# Mutating a minibinder against an AbiJ N-terminal domain-containing protein

The target is a bacterial AbiJ N-terminal domain-containing protein.

Target sequence: MAPSIRARSAGRDETEFDFMMTDPLALAKRLIALRARIVATFNAGNWEEVGLLSGQSKIITGHDRLLRSLSWHDEDYEGNVLTVLRRISDRDVRALDVIEEYLNEKFPGEEKTEYVSAKPSERKITFAPNVFQIPDGSVESDLVAVMMPFSPEFKPVYEAMKRACTANSLRSMRVDDMWQDSVIVQDIFSLIFRAQVVVVDFSRKNPNVMYETGIAHTLGKHVVPIAQTIDDVPFDMRHHRTLLYLANGEGLQQLERELAAKLKQFGGGGPPIINLGFSR

Starting binder sequence: NNTMELYLALGAAFQAILKQDPQTPEEAEEAIEAVEAHLREQFGEDDPDITWFVEALRAWFASR

Predicted structure:
Amino acid sequence: MAPSIRARSAGRDETEFDFMMTDPLALAKRLIALRARIVATFNAGNWEEVGLLSGQSKIITGHDRLLRSLSWHDEDYEGNVLTVLRRISDRDVRALDVIEEYLNEKFPGEEKTEYVSAKPSERKITFAPNVFQIPDGSVESDLVAVMMPFSPEFKPVYEAMKRACTANSLRSMRVDDMWQDSVIVQDIFSLIFRAQVVVVDFSRKNPNVMYETGIAHTLGKHVVPIAQTIDDVPFDMRHHRTLLYLANGEGLQQLERELAAKLKQFGGGGPPIINLGFSR
Amino acid sequence: NNTMELYLALGAAFQAILKQDPQTPEEAEEAIEAVEAHLREQFGEDDPDITWFVEALRAWFASR
């Protein structure tokens, strides 16, 4: 089976979307790495030069401890550097690019030393028997992951779910197949990790959904259980008011309305909501 | 919480049986029974979600 060109180019669109949103974890890692490099290298002149190049002199000179703690080698210097870097990034995250370029030009050896301690140890997580790579991107607050049977009879069900998501300015995604290929299992994990909400259709008692549900719960995702019959729903999930639906025209319209109502709290693209369970 | 731990253990059990790649219904049933016994020892003899899961496994391998 030849892969489609459209599947190959989908990653370009995600990269472009990331320019509009900042991943809090990636930013935090970046700030911590920059702090380490700066603490090892900068004198007051370097701070002055970076302030001029980045346009952030006011934040740098306006911090009442930064340059003093540098001059006296005080223990709070590292914290002051982090504070200043955070303030700079809050005003203009692109100023961090200028600082990194400055470090790379003026102190190229230090980049290799500090970066080895911070880089290619990509974070991994184990959900036995699999070890997953944690995606580099942030949680996408408008993304709904959909776990469901992947047969043609469920296409109208997925279309109803898509409309419920769109009604709340949310995007839905699912992985096309439950192959035993390790690449597909990683894609399922990555989708769950990226999403804020995971809709799980327990119809047909597919045993794979237990694994996916367990992963979603462990990652703190809000799980919305749906099914065509209560007999397909695990007993512990019945406490969460499973959304039952009939797979006909009128039933799918009701599913769309009810799912849209459940998804309303996630609309508008706000910060991710930590799963606290149903309000009781 | 026990529900999260149970669901992960159920999923891990299914993935492990798939990696064993049982070649006959008898091999599949032997693997299912071993997993069921282990899960019930860890999470409770009468746990209804283990029962749900074992039924789902049997249906899955019967359809193959």

Every structure and binding outcome here is computed, and none is measured.

## Thr3 to Glu, Phe14 to Tyr, Leu18 to Thr

This mutant, set against the starting design, is predicted to be a far weaker binder. Binder Thr3 hydrogen-bonds to target Asp236, whereas Glu brings a like charge close to it, a plausible source of repulsion. The binder shifts, though Tyr14 keeps its predecessor's contacts with target Pro207 and Asn208. Position 18 makes no steady contact either way. The starting design remains the parent.

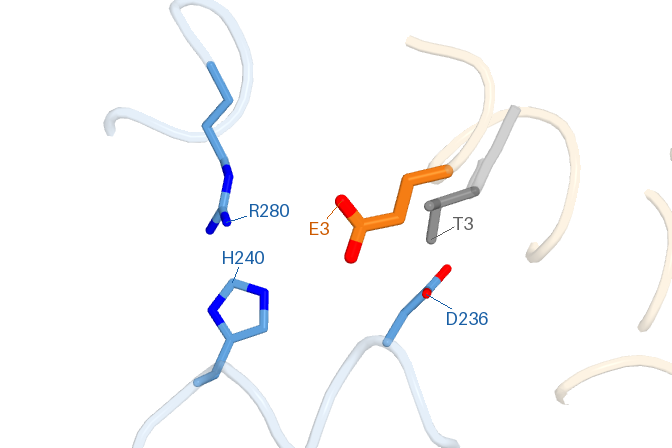
Thr3 to Glu near target Asp236, with the old side chain gray, the new one orange and target residues blue. Each close-up shows one of several predicted models, with close polar atoms joined by dashes; the description keeps to bonds found in a majority of the models.

## Thr3 to Val, Tyr7 to Arg, Phe14 to His

With these mutations in place, predicted binding is weaker than the parent's. Tyr7, in the binder's first helix, lies against target Met210, Thr213, Pro234 and Met237. Arg gives up the last two while forming a salt bridge with Asp236 and a hydrogen bond to His217. Binder His14 gains a hydrogen bond to target Asn208, and Val3 loses the one to Asp236. The new polar contacts apparently cannot repay the losses.

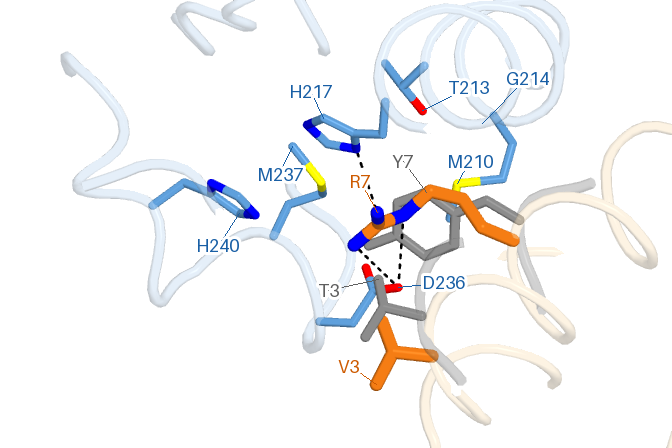
Tyr7 to Arg and Thr3 to Val near target Met210, His217 and Asp236.

## Tyr7 to His, Leu10 to Asn, Lys19 to Val

As I read the prediction, this combination is a large loss for binding. The mutant has no reliable placement, so only the old contacts offer clues. Binder Tyr7 and Leu10 both cover target Met210, a greasy side chain that His and Asn probably suit less well. Binder Lys19 only grazes target Pro129.

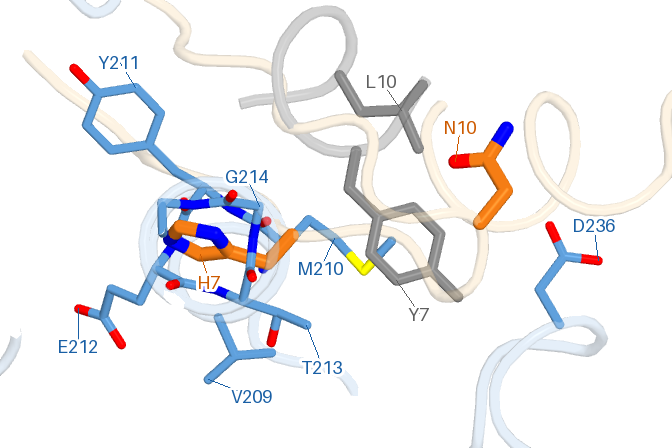
Tyr7 to His and Leu10 to Asn, overlaid on the parent's pose near target Met210 and Thr213.

## Tyr7 to Lys, Phe14 to Tyr, Lys19 to Thr

In silico, this mutant's affinity declines relative to the parent's. Like Arg, binder Lys7 pairs with target Asp236 but leaves Pro234 and Met237, again suggesting that a salt bridge is a poor trade for the ring's packing. Binder Thr3 also loses its hydrogen bond, while Tyr14 keeps the old contacts and Thr19 makes no lasting one.

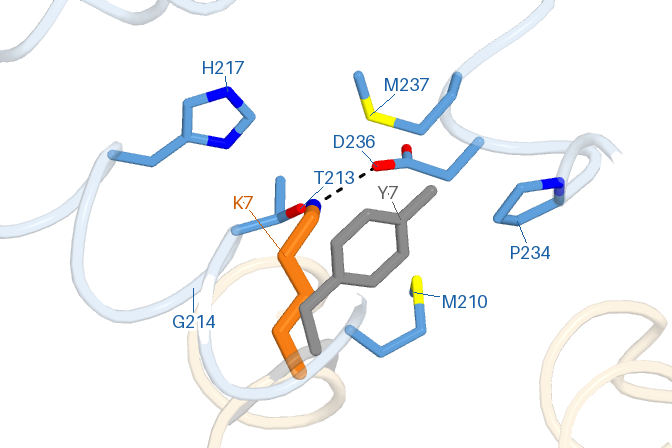
Tyr7 to Lys near target Pro234, Asp236 and Met237.

## Ala12 to Asp, Trp52 to Arg, Ala56 to Tyr

This mutant shows much poorer predicted binding and cannot be placed confidently. Trp52, in the binder's third helix, spreads over target Lys205, Met210, Asp232, Val233 and Pro234, and hydrogen-bonds to the Asp232 backbone. Arg would replace that broad ring with a positive charge near Lys205. Crowding by Tyr56 or the new charge at Asp12 could also hurt the binder.

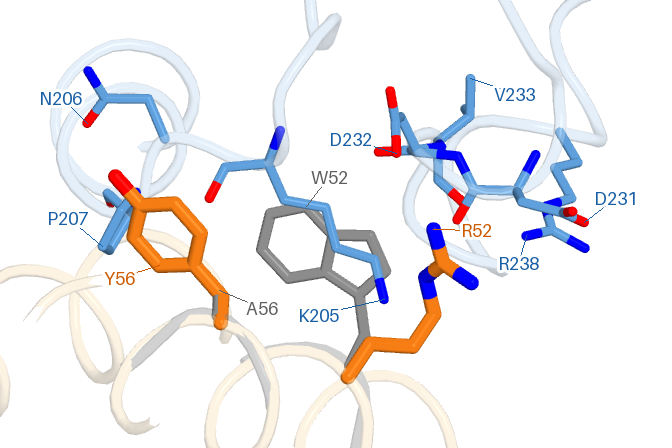
Trp52 to Arg and Ala56 to Tyr, overlaid on the parent's pose near target Lys205 and Asp232.

## Met4 to Phe, Leu10 to Lys, Asp49 to Asn

Set against the parent, this mutant is a weaker binder in the model. Binder Asn49 removes a like charge beside target Asp236 and keeps the backbone hydrogen bonds, but stops packing against Phe235 and Pro234. Binder Phe4 loses target Thr218, and Lys10 brings a charge toward nonpolar Met210. The binder shifts and its hydrogen bonds rearrange, so the cause is hard to isolate.

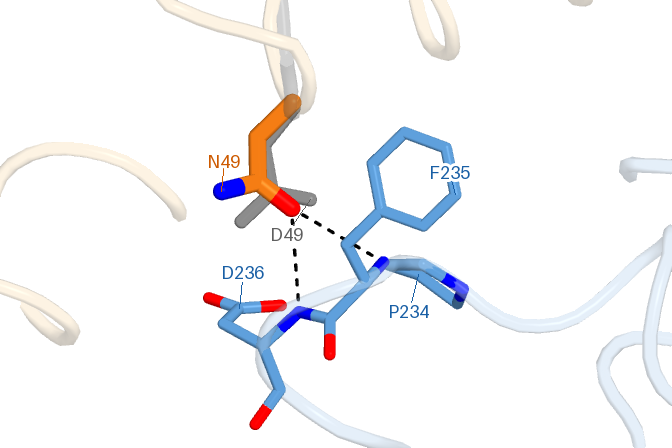
Asp49 to Asn near target Pro234, Phe235 and Asp236, with the parent overlaid on the mutant's pose.

## Tyr7 to Leu, Phe14 to Val, Trp52 to Ile

With these mutations in place, computed binding is far weaker than the parent's, and no dependable pose emerges. Three aromatic interface residues become smaller aliphatic ones. All the replacements are hydrophobic, which suggests that size and shape matter as well as greasiness.

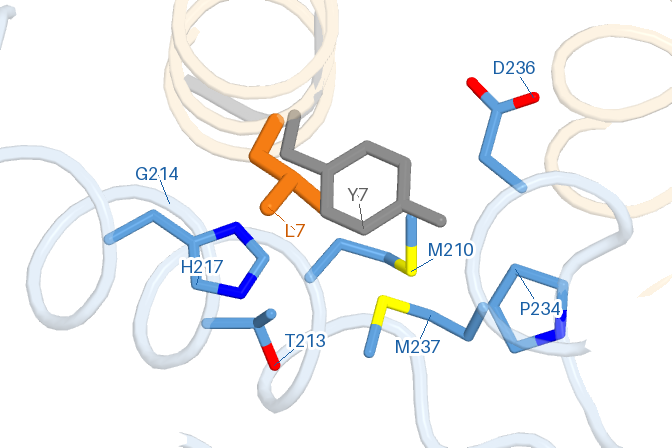
Tyr7 to Leu, overlaid on the parent's pose near target Met210, Pro234 and Met237.

## Met4 to Ile, Tyr7 to Phe, Leu10 to Phe

The way I see it, this combination is a predicted gain for binding. Binder Phe7 keeps a ring against target Met210, Thr213 and Met237, and Phe10 adds another against Met210. Methionine packs well with aromatic rings, which may help, although no mutation is tested alone. Binder Ile4 retains target His217 but loses Thr218.

As the pose adjusts, binder Leu8 reaches target Tyr211 and binder Gln15 hydrogen-bonds to target Asn130. This mutant becomes the parent.

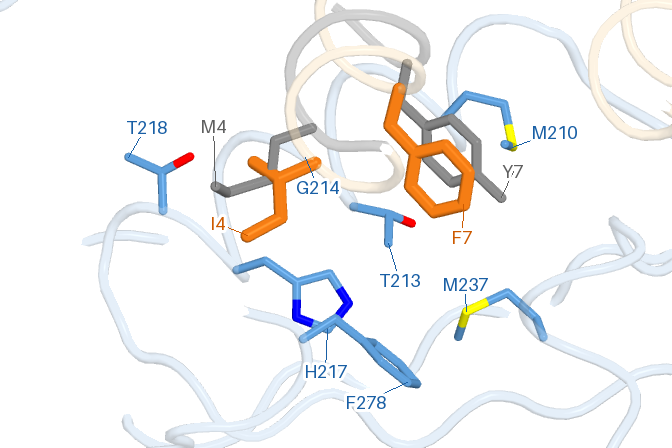
Tyr7 to Phe and Met4 to Ile near target Met210, His217 and Met237.

## Phe14 to Lys, Asp49 to Glu, Trp60 to Lys

In silico, affinity falls far below the new parent's, and the mutant's placement is uncertain. Binder Phe14 and Trp60 both rest on target Pro207, where flexible, charged lysines are probably poor substitutes for flat rings. The longer Glu49 may also disturb the binder's hydrogen bonds to the target backbone at Phe235 and Asp236.

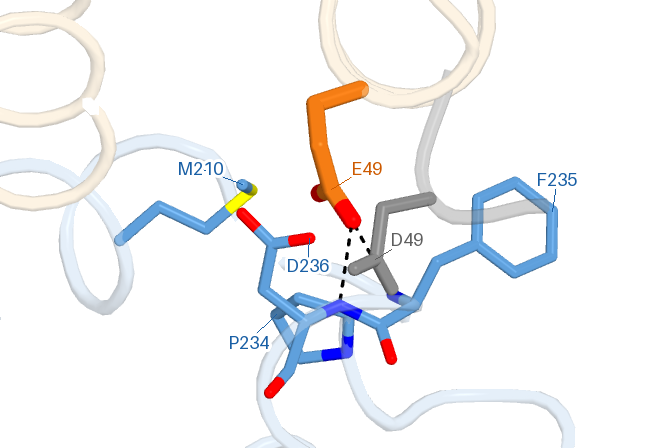
Asp49 to Glu near target Pro234, Phe235 and Asp236.

## Phe53 to Tyr, Ala59 to Glu, Trp60 to Phe

This mutant shows better predicted binding than the parent. The binder resettles, and position 53 moves from target Pro207 to Met210 and Pro234. Binder Phe60 keeps target Pro207 but drops Gln180. Glu59 only brushes target Lys205, so there is little reason to credit a salt bridge.

Elsewhere in the binder, Phe7, Phe10 and Gln15 gain target Pro234, Pro207 and Tyr211, respectively, while Leu8 loses Phe127, Tyr211 and Ile215. Better aromatic packing around the prolines may outweigh those losses. All three mutations carry forward into the new parent.

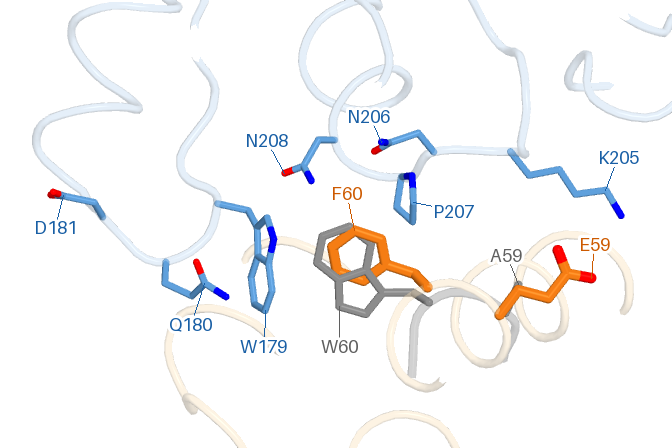
Trp60 to Phe and Ala59 to Glu near target Gln180, Lys205 and Pro207.

## Gln15 to Phe, Asp49 to Glu, Trp52 to Glu

Compared with the parent, this mutant is expected to bind far more weakly. It has no trustworthy pose. Binder Phe15 cannot make Gln's hydrogen bond to target Asn130. Glu52 sacrifices the Trp ring, which now also touches target Phe235 and hydrogen-bonds to the Asp231 backbone, and would put an acid near Asp231 and Asp232.

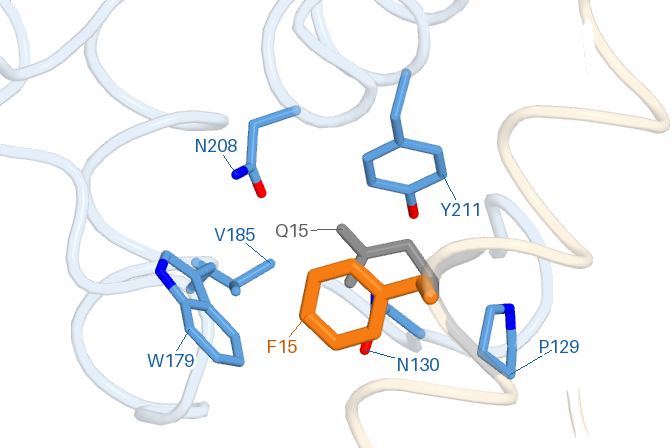
Gln15 to Phe, overlaid on the parent's pose near target Pro129, Asn130 and Tyr211.

## Phe7 to Arg, Ala12 to Gly, Leu18 to Val

With these mutations, modelled binding is far weaker than the parent's. Binder Arg7 again trades target Pro234 and Met237 for polar contacts with Asp236 and His217. Gly12 retains little contact with target Ala128 and may loosen the binder's helix, while Val18 has no steady partner. In the shifted pose, binder Gln15 loses its hydrogen bond and Lys19 leaves target Pro129.

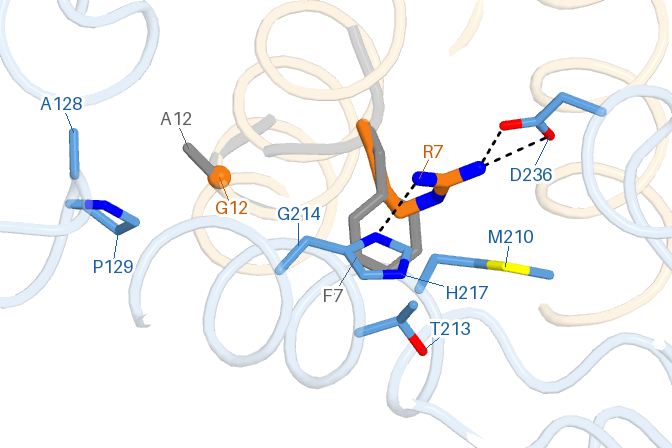
Phe7 to Arg and Ala12 to Gly near target Ala128, His217 and Asp236, with the parent overlaid on the mutant's pose.

## Phe7 to Leu, Asp49 to Val, Trp52 to Asp

I read this prediction as a large loss for binding, with no convincing placement. The binder gives up two rings that share target Met210 and Pro234, and Asp52 would face an acidic stretch. The effect of binder Val49, where Asp touches target Phe235, cannot be separated out.

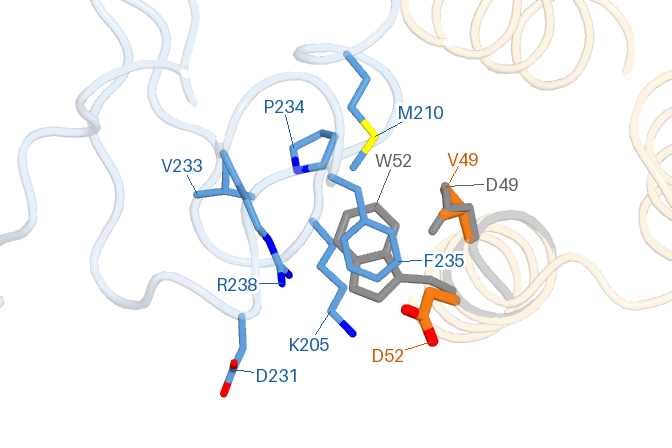
Trp52 to Asp and Asp49 to Val, overlaid on the parent's pose near target Asp231, Pro234 and Phe235.

## Ala12 to Leu, Gln15 to Phe, Trp52 to Glu

Computed affinity drops far below the parent's, again without a reliable pose. Binder Phe15 and Glu52 recur, this time with Asp49 intact, which points toward the lost Gln hydrogen bond, the lost Trp ring or both. Binder Leu12 might also crowd target Ala128.

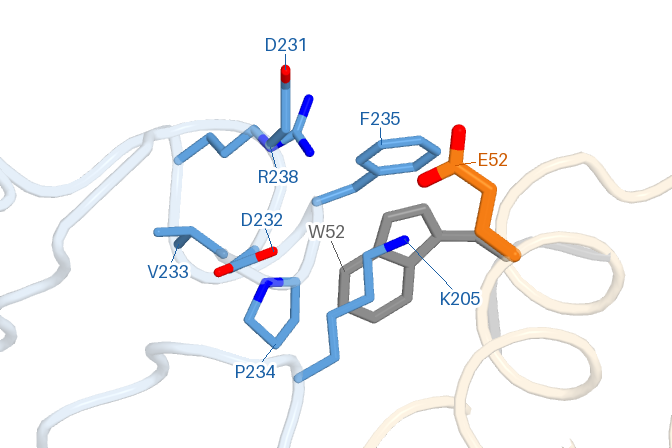
Trp52 to Glu, overlaid on the parent's pose near target Lys205, Asp231 and Asp232.

## Ile4 to His, Leu8 to Thr, Phe60 to Val

This mutant shows poorer predicted binding. Binder position 4 leaves target His217 to hydrogen-bond with Asp236. Binder Thr8 loses Leu's contact with target Gly214 and only skims Glu75, while the smaller Val60 still meets target Pro207. Reduced nonpolar packing probably costs more than the hydrogen bonds return.

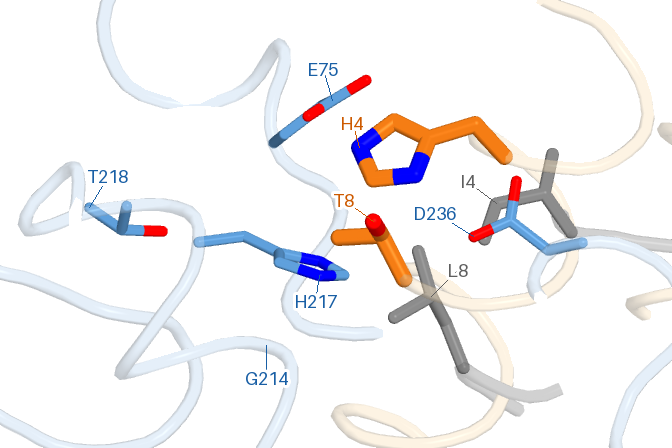
Ile4 to His and Leu8 to Thr near target Gly214, His217 and Asp236.

## Ile4 to Thr, Phe14 to Val, Trp52 to Phe

Set against the parent, this mutant is predicted to be a weaker binder. Binder Phe52 keeps most of Trp's packing but loses target Phe235 and the hydrogen bond to the Asp231 backbone. Unlike the other mutants at position 52, this one retains a defined, though shifted, pose, suggesting that a ring does part of Trp's job.

Binder Val14 swaps target Asn208 for Trp179. Binder Thr4 gains a hydrogen bond to target His217, but Lys19 loses its contacts with target Pro129 and Asn130. The parent stays.

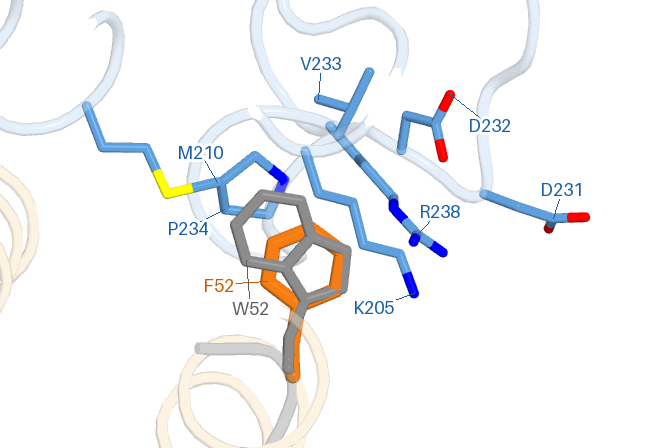
Trp52 to Phe near target Met210, Asp231 and Pro234, with the parent overlaid on the mutant's pose.

## The final design and what the target wants

The best design, predicted to bind far better than the start, carries Met4 to Ile, Tyr7 to Phe, Leu10 to Phe, Phe53 to Tyr, Ala59 to Glu and Trp60 to Phe.

Final sequence: NNTIELFLAFGAAFQAILKQDPQTPEEAEEAIEAVEAHLREQFGEDDPDITWYVEALREFFASR

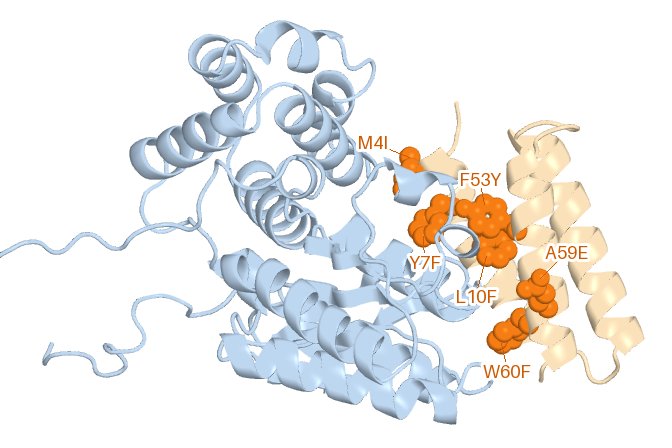
The final complex, with the target pale blue, the binder pale orange and the mutated side chains as orange spheres.

The predictions favor aromatic rings from the binder's first and third helices gathered around target Pro207, Met210 and Pro234: Phe at 7, 10, 14 and 60, Tyr at 53, and Trp at 52, which combines broad packing with a hydrogen bond to the target backbone. Around them, the favored binder keeps nonpolar Ile4, Leu8 and Leu57, small Ala12 and Ala56, Thr3 and Asp49 beside target Asp236 and Phe235, and Gln15 and Lys19 as hydrogen-bond partners for target Asn130.

Because the mutations come in groups, each preference is an inference. The predictions argue against exchanging the central rings for charged or smaller aliphatic side chains, adding acids near target Asp231, Asp232 or Asp236, and giving up packing at binder position 7 to gain a salt bridge.